# Substitutions in a nanobody designed against ribosomal protein uS15

The target is uS15, a protein of the small ribosomal subunit, from Gloeothece citriformis. The site is a mostly helical surface that mixes nonpolar and charged side chains.

Target sequence: MALTQTRKQEIINQYQAHGTDTGSADLQVALLTERINQLTTHLQANPKDHASRRGLLQLIGRRRGLLSYIQKKDFQRYQDLIGRLGIRR

Starting nanobody: QVQLQESGGGLVQAGGSLRVSCAASGRTFSTYDSAWFRQAPGKEREFLAAMTRDGSTYYGDSVRGRFTISRDYAKNSVDLQLDGLRPEDTAVYYCAAAYILGPSRPRLIVLYWGQGTQVTVSS

The predicted pose of the binder on its target:
Amino acid sequence: MALTQTRKQEIINQYQAHGTDTGSADLQVALLTERINQLTTHLQANPKDHASRRGLLQLIGRRRGLLSYIQKKDFQRYQDLIGRLGIRR
Amino acid sequence: QVQLQESGGGLVQAGGSLRVSCAASGRTFSTYDSAWFRQAPGKEREFLAAMTRDGSTYYGDSVRGRFTISRDYAKNSVDLQLDGLRPEDTAVYYCAAAYILGPSRPRLIVLYWGQGTQVTVSS
Repeated sequence: MALTQTRKQEIINQYQAHGTDTGSADLQVALLTERINQLTTHLQANPKDHASRRGLLQLIGRRRGLLSYIQKKDFQRYQDLIGRLGIRR
Repeated sequence: QVQLQESGGGLVQAGGSLRVSCAASGRTFSTYDSAWFRQAPGKEREFLAAMTRDGSTYYGDSVRGRFTISRDYAKNSVDLQLDGLRPEDTAVYYCAAAYILGPSRPRLIVLYWGQGTQVTVSS
């Protein structure tokens, strides 16, 4: 009943990391999510930091645009990404 | 700030063994999945092994049965044991902090790379 180690390894073998992943939309979403989470935590402790709040809104907007692009290209890719990163919707 | 430092590379004879280690800053290995790659001269980086944050392991076809990924909690490191080494295993070995995605579109997103450690296997 449990998945075998061999079956999971076959799936992972299809993974490739590129030395230039900085241009990948998936990578950009992941990096934006880190910055968004850090800034959100910062603003919980510093609610009157309006400059950081404006920056946070800009990051959320950029991530939304990239996610829309990914979703339009491949809905399953989008679902896996938001699930792993904990992004709602 | 994620910092990854590989160590343990060196020269070894064919058939020999070597252990490479990846030390990480802070909570890197509780935050990210981890992976090992290698890159031989003139070739693209090749996936070797990955470990999820919860400890599940995955291996590339070329190294299955010979390499073993493990975590050392005392050292806050992710290690790769290299057994049955061959001259074609000669490469720079890279540690990575990553996200393992799936199951619908299985893929690995590498966020941070280490600087690499050279492994040279003589015939």

Numbering runs sequentially along each chain, not by an antibody scheme. All structures and binding changes here are computational predictions, not observations. Each variant is built on and compared with the template, the best design so far.

## 1. L111T

Consider L111T in the binder's CDR3, where leucine packs against the target's Leu27, Ala30 and Leu31. Does it raise, lower or preserve binding?

It sharply lowers predicted binding, leaving no reliable pose. Threonine is probably too short and polar for this nonpolar patch.

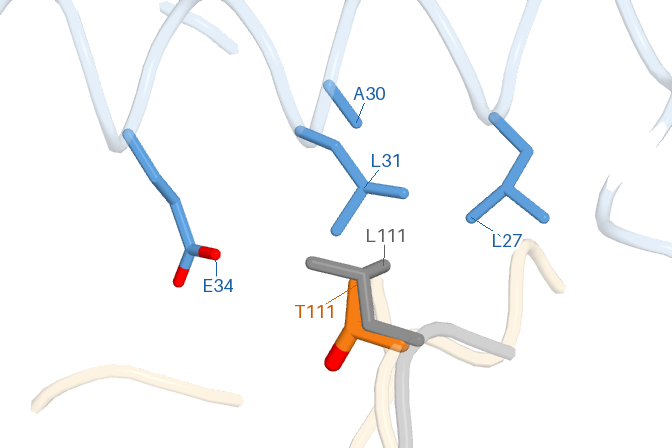
L111T overlaid on the template's pose near target Leu27, Ala30 and Leu31, with the old side chain gray, the new one orange and target residues blue. Dashes in these pictures mark polar contacts in a single prediction; only those that persist from model to model count as bonds in the text.

## 2. P106W

The binder's CDR3 Pro106 rests on the target's Ile11. Does P106W make a weaker binder?

Yes, weaker in the prediction. The nanobody docks differently, and tryptophan finds no lasting contact. Proline's rigid ring may help shape the loop.

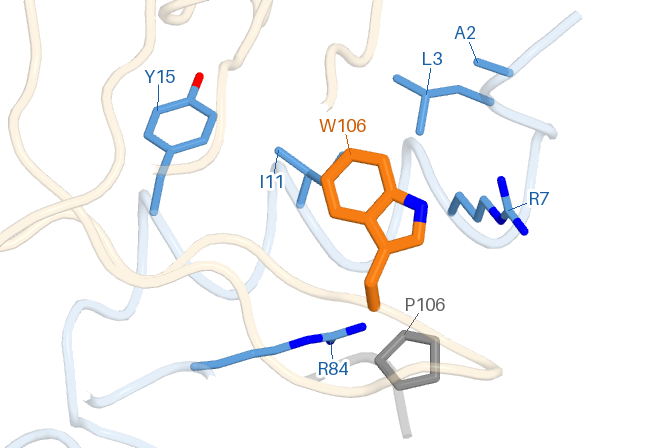
P106W with target Leu3, Ile11 and Tyr15.

## 3. I109T

What verdict would you give I109T, which replaces a CDR3 isoleucine lying against the target's Asp26 and Leu27?

Very unfavourable: predicted binding plunges, and the docking becomes uncertain. Threonine keeps the branched shape but likely offers Leu27 too little nonpolar surface.

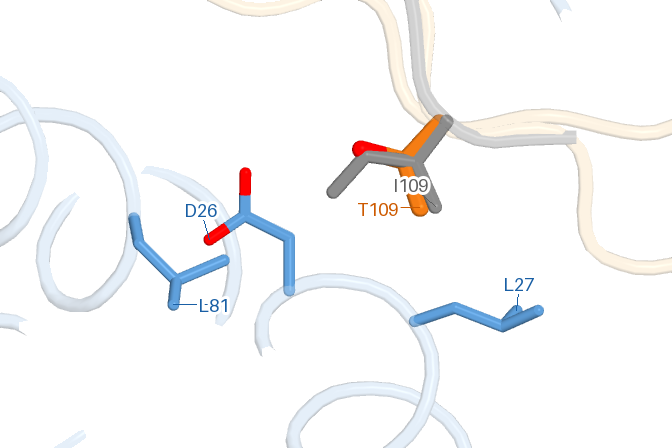
I109T overlaid on the template's pose, beside target Asp26 and Leu27.

## 4. D33N

Consider D33N in CDR1, where aspartate forms a salt bridge with the target's Arg84. Does binding rise, fall or hold?

It falls steeply in the model, with no dependable pose. Asparagine is similar in size but neutral, suggesting that the charge matters.

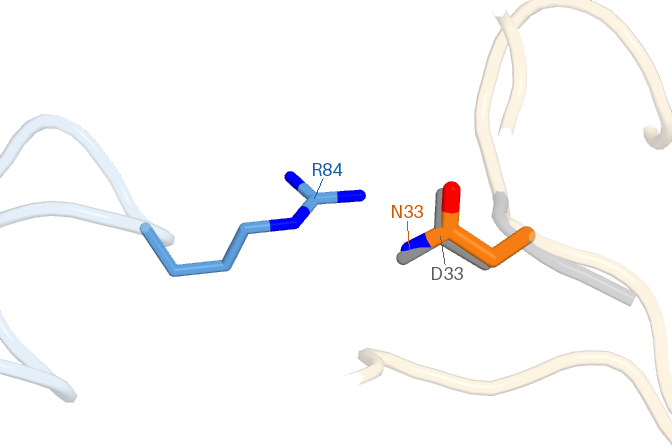
D33N overlaid on the template's pose, with target Arg84.

## 5. P106F

Does P106F, replacing the CDR3 proline that touches the target's Ile11, weaken the binder?

Yes, predicted binding is far weaker, and no convincing pose emerges. Loop shape may again be responsible, though the contacts do not explain why phenylalanine fares worse than tryptophan.

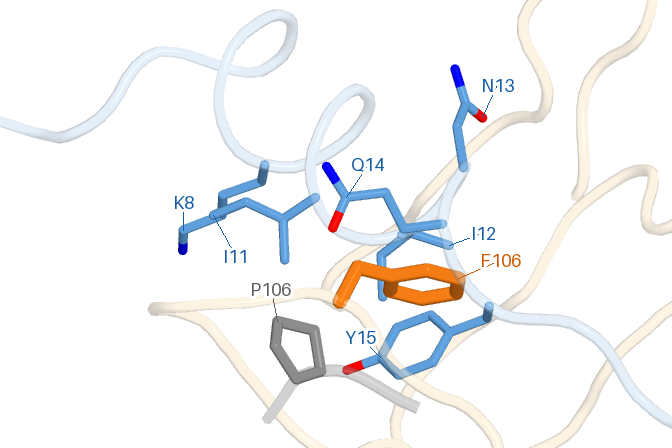
P106F overlaid on the template's pose, near target Ile11, Ile12 and Tyr15.

## 6. Y32F/Y58Q

The binder's Tyr32 (CDR1) packs against and hydrogen-bonds to the target's Glu34, while its Tyr58 (CDR2) lies against the target's Lys8 and Ile12. How would you judge Y32F/Y58Q?

Strongly unfavourable for predicted binding, with no trustworthy pose. Phenylalanine lacks the hydroxyl and glutamine the ring; either loss could be responsible.

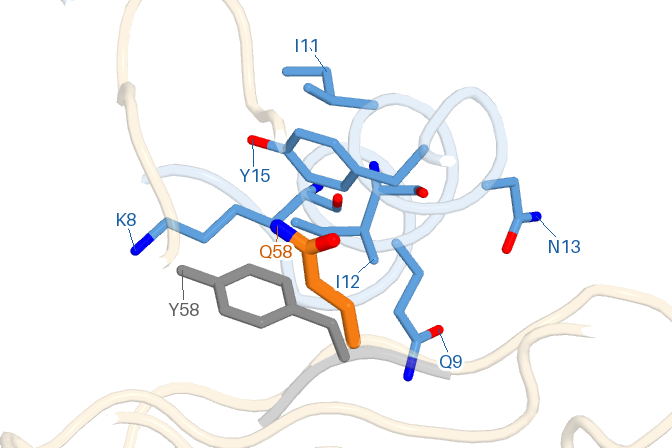
Y58Q overlaid on the template's pose, near target Lys8 and Ile12.

## 7. G102R/R107I

Consider G102R/R107I in CDR3. The glycine grazes the target's Asp80. The arginine forms salt bridges with the target's Asp26 and Asp80, packs against Tyr15 and the like-charged Arg77, and hydrogen-bonds to the latter's backbone. Which way does binding go?

Down, the model predicts. In a different pose, the binder's Arg102 pairs with the target's Asp26 but approaches its Arg77, while the binder's Ile107 holds no stable contact. The new arginine apparently cannot stand in for the old.

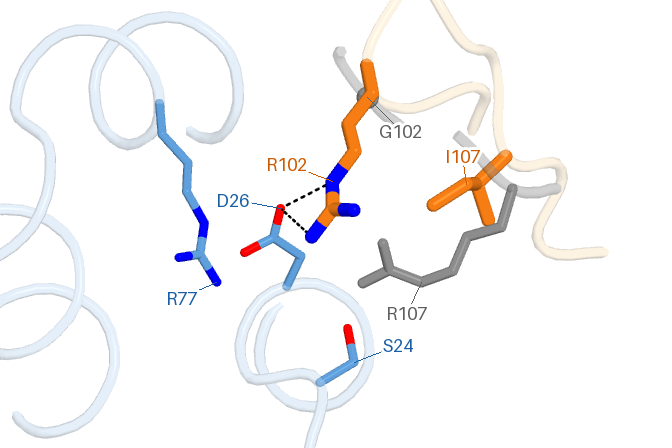
G102R/R107I with the old binder overlaid on the new pose, near target Asp26 and Arg77.

## 8. P106G/I109F

In CDR3, Pro106 touches the target's Ile11, and Ile109 meets the target's Asp26 and Leu27. Is P106G/I109F a weaker binder?

Yes, much weaker by prediction, with its placement unresolved. Glycine may loosen the loop, or phenylalanine may crowd the site.

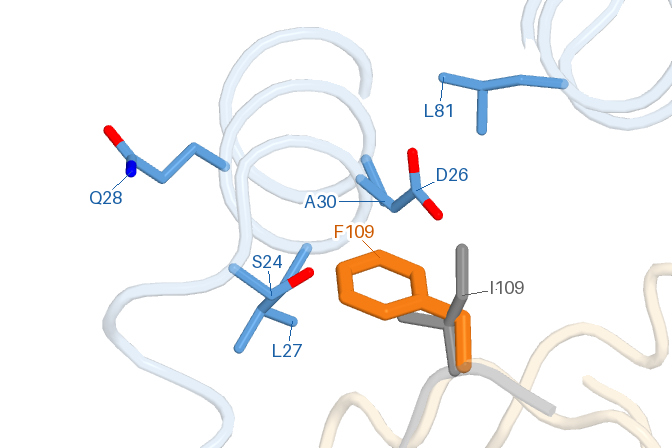
I109F overlaid on the template's pose, beside target Asp26 and Leu27.

## 9. G102R

What is your verdict on G102R alone, at the CDR3 glycine that brushes the target's Asp80?

Unfavourable: predicted binding drops. Arginine packs against Asp80 and forms a salt bridge, but the pose shifts. The binder's Ser104 loses the target's Gln76 and Asp80, and its Arg105 stops packing against the target's Asp74. These losses may outweigh the gain.

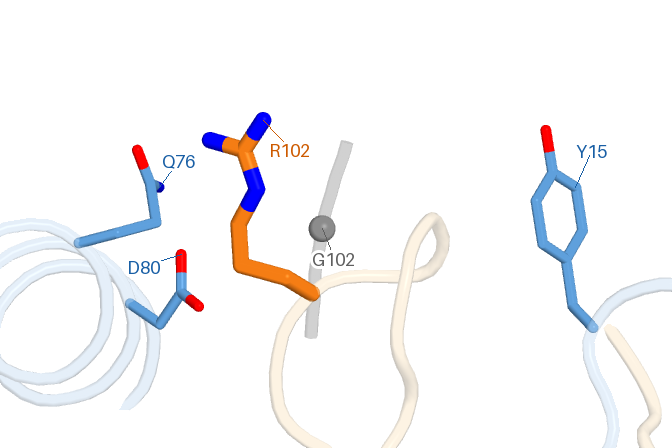
G102R with target Gln76 and Asp80.

## 10. Y32K/R107Y

Consider Y32K/R107Y, replacing the CDR1 tyrosine bonded to the target's Glu34 and the CDR3 arginine paired with its Asp26 and Asp80. Is binding raised, lowered or preserved?

Greatly lowered in the model, with no credible pose. Lysine could in principle pair with Glu34, but tyrosine cannot form salt bridges. Neither substitution's effect is isolated.

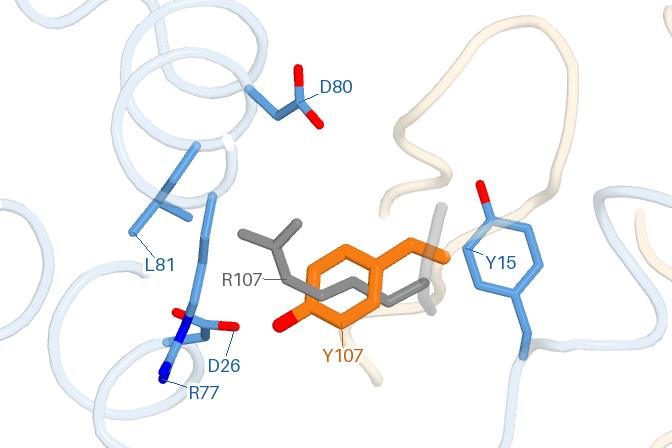
R107Y overlaid on the template's pose, near target Asp26, Arg77 and Asp80.

## 11. V110A/L111M

In CDR3, Val110 skims the target's Leu27, while Leu111 packs against the target's Leu27, Ala30 and Leu31. Does V110A/L111M weaken binding?

No, predicted binding is stronger, and this variant becomes the template. Alanine still only skims Leu27; methionine packs against Ala30 and Leu31. Its flexible nonpolar chain may fit better, or the smaller alanine may ease the loop, so credit belongs to the pair.

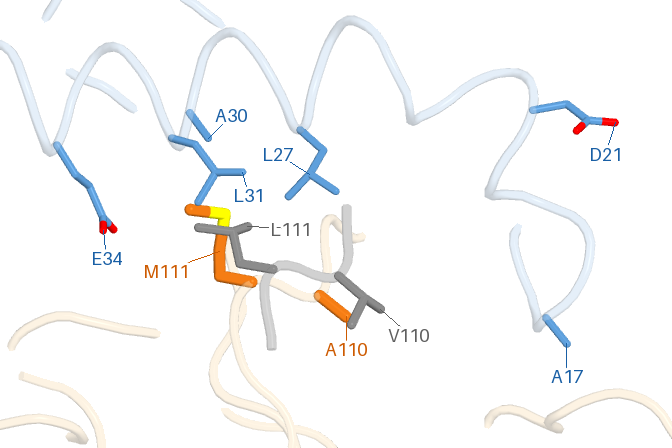
V110A/L111M with target Leu27, Ala30 and Leu31.

## 12. P106F

CDR3 Pro106 now contacts the target's Leu3 and Ile11. What verdict does P106F earn on this template?

Very unfavourable: predicted binding falls heavily. Phenylalanine makes no persistent contact, and the pose shifts. The binder's framework Phe47 leaves the target's Ile12, and its Ser104 and Arg105 lose contacts too, consistent with proline organising the loop.

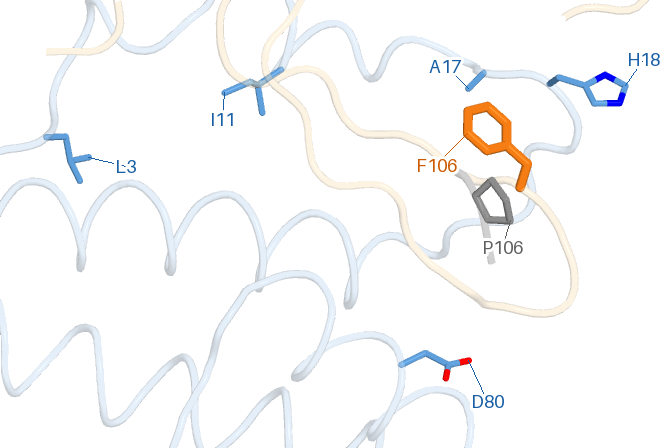
P106F with target Leu3 and Ile11.

## 13. I109R/M111V

Consider I109R/M111V in CDR3, where isoleucine meets the target's Asp26 and Leu27, and methionine its Ala30 and Leu31. What happens to binding?

It is predicted to fall sharply, and no clear pose remains. Arginine may suit the nonpolar Leu27 poorly, or valine may be too short, as threonine seemed to be at position 111.

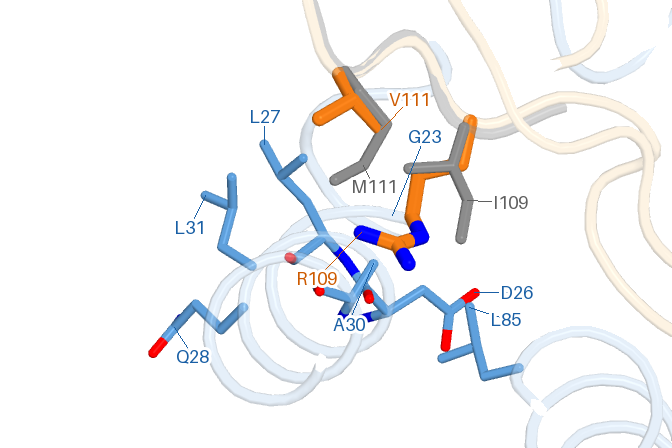
I109R/M111V overlaid on the template's pose, near target Asp26, Leu27, Ala30 and Leu31.

## 14. P103L/M111L

CDR3 Pro103 lightly touches the target's Leu3 and Asp80, and the binder's Met111 covers the target's Ala30 and Leu31. Is P103L/M111L weaker?

Yes, by prediction. The restored leucine keeps methionine's partners, but the binder's Leu103 finds no steady partner, and its Ser104 and Arg105 lose contacts. Removing proline may disturb the loop, though reverting methionine could also contribute.

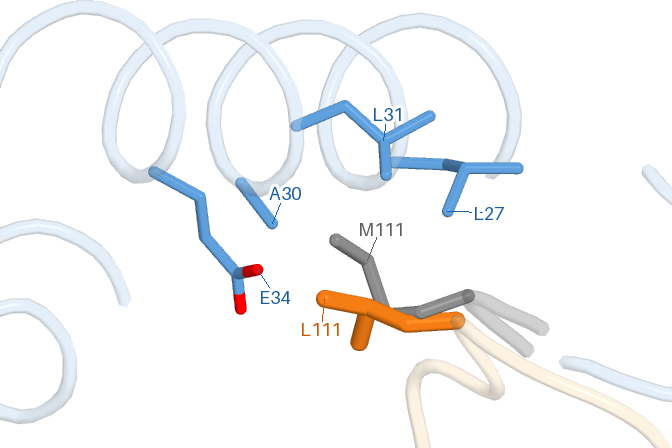
M111L with target Ala30 and Leu31.

## 15. R53W

How would you rate R53W, which replaces a CDR2 arginine close to the target's like-charged Arg84?

Unfavourable: modelled binding declines. Tryptophan removes the apparent repulsion but scarcely reaches Arg84. The contacts do not explain the decline.

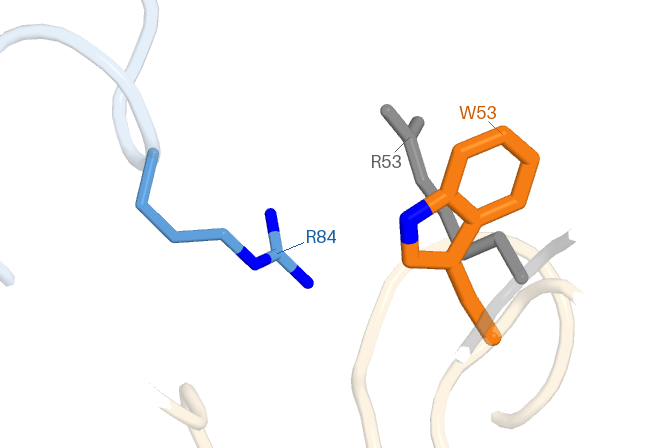
R53W with target Arg84.

## 16. L101Y

Consider L101Y in CDR3, where leucine packs against the target's Leu81 and Arg84. Does it raise, lower or preserve binding?

It raises predicted binding and becomes the template. Tyrosine keeps those partners, adds packing against the target's Asp26 and Asp80, and hydrogen-bonds to Asp26. The pose shifts: the binder's Arg107 gains a salt bridge to the target's Asp74, while its Ser104 and Arg105 lose contacts. A ring tipped with a hydroxyl likely suits this partly nonpolar, partly charged spot.

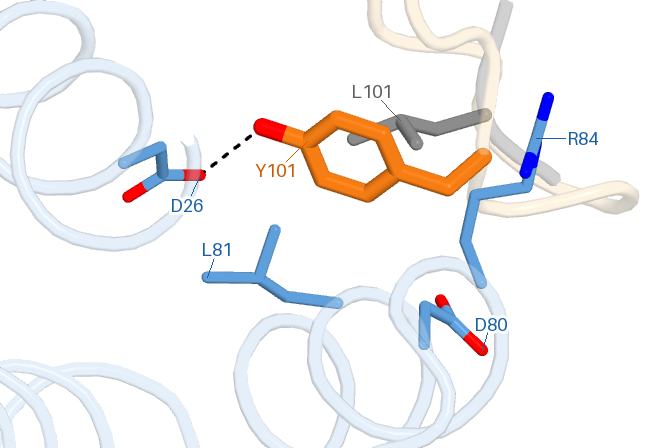
L101Y with target Asp26, Asp80, Leu81 and Arg84.

## 17. Y112L

CDR3 Tyr112 packs against and hydrogen-bonds to the target's Glu34. Does Y112L make a weaker binder?

No, predicted binding is about equivalent, and the template stays. Leucine keeps no steady contact, but as the pose shifts, the binder's Leu108 gains a backbone hydrogen bond with the target's Gln14, and its Ile109 packs against the target's Leu27. These gains may offset the loss.

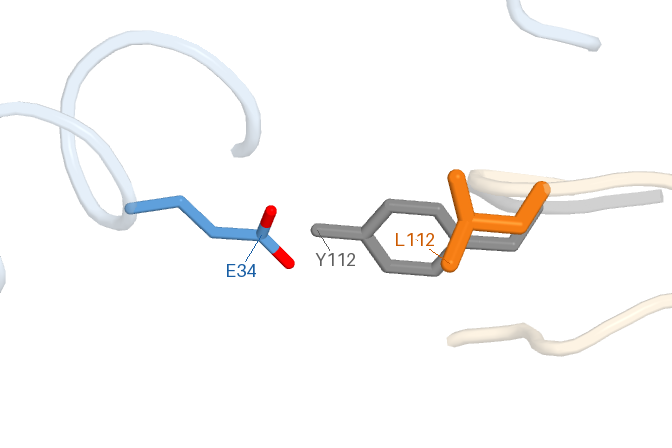
Y112L with target Glu34.

## What this target wants

The best design carries L101Y/V110A/L111M. It has a confidently modelled interface and is predicted to bind far better than the starting nanobody.

Final sequence: QVQLQESGGGLVQAGGSLRVSCAASGRTFSTYDSAWFRQAPGKEREFLAAMTRDGSTYYGDSVRGRFTISRDYAKNSVDLQLDGLRPEDTAVYYCAAAYIYGPSRPRLIAMYWGQGTQVTVSS

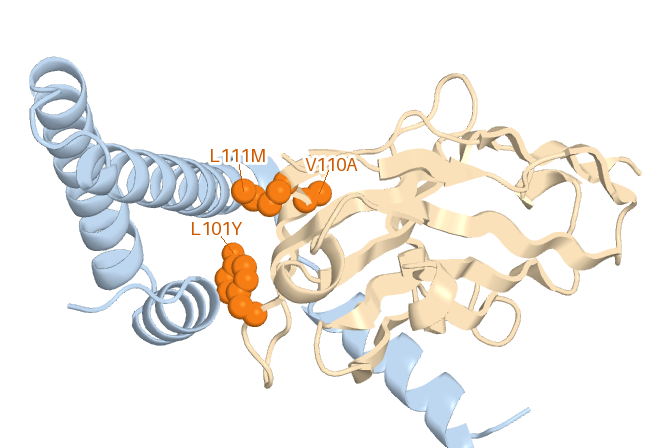
The final complex, with the target pale blue, the binder pale orange and side chains that differ from the start as orange spheres.

The predictions favour a long nonpolar side chain at binder position 111, against the target's Ala30 and Leu31, with methionine beside Ala110 the best combination tried. They favour isoleucine at 109, against the target's Asp26, and tyrosine at 101, spanning the target's Asp26, Asp80, Leu81 and Arg84.

Around this core, the binder's Asp33 supplies a negative charge for the target's Arg84, and its Arg107 a positive one for the target's Asp74. The binder's Tyr32, Tyr99 and Tyr112 hydrogen-bond to the target's Glu34, although Tyr112 appears replaceable. The binder's Tyr32 and Arg107 were changed only in paired substitutions, so their individual importance is less certain.

The predictions disfavour threonine at binder positions 109 and 111, neutralising Asp33, arginine at 102 and tryptophan at 53. They also favour keeping the binder's Pro106, probably for loop shape, since every variant replacing it fares worse.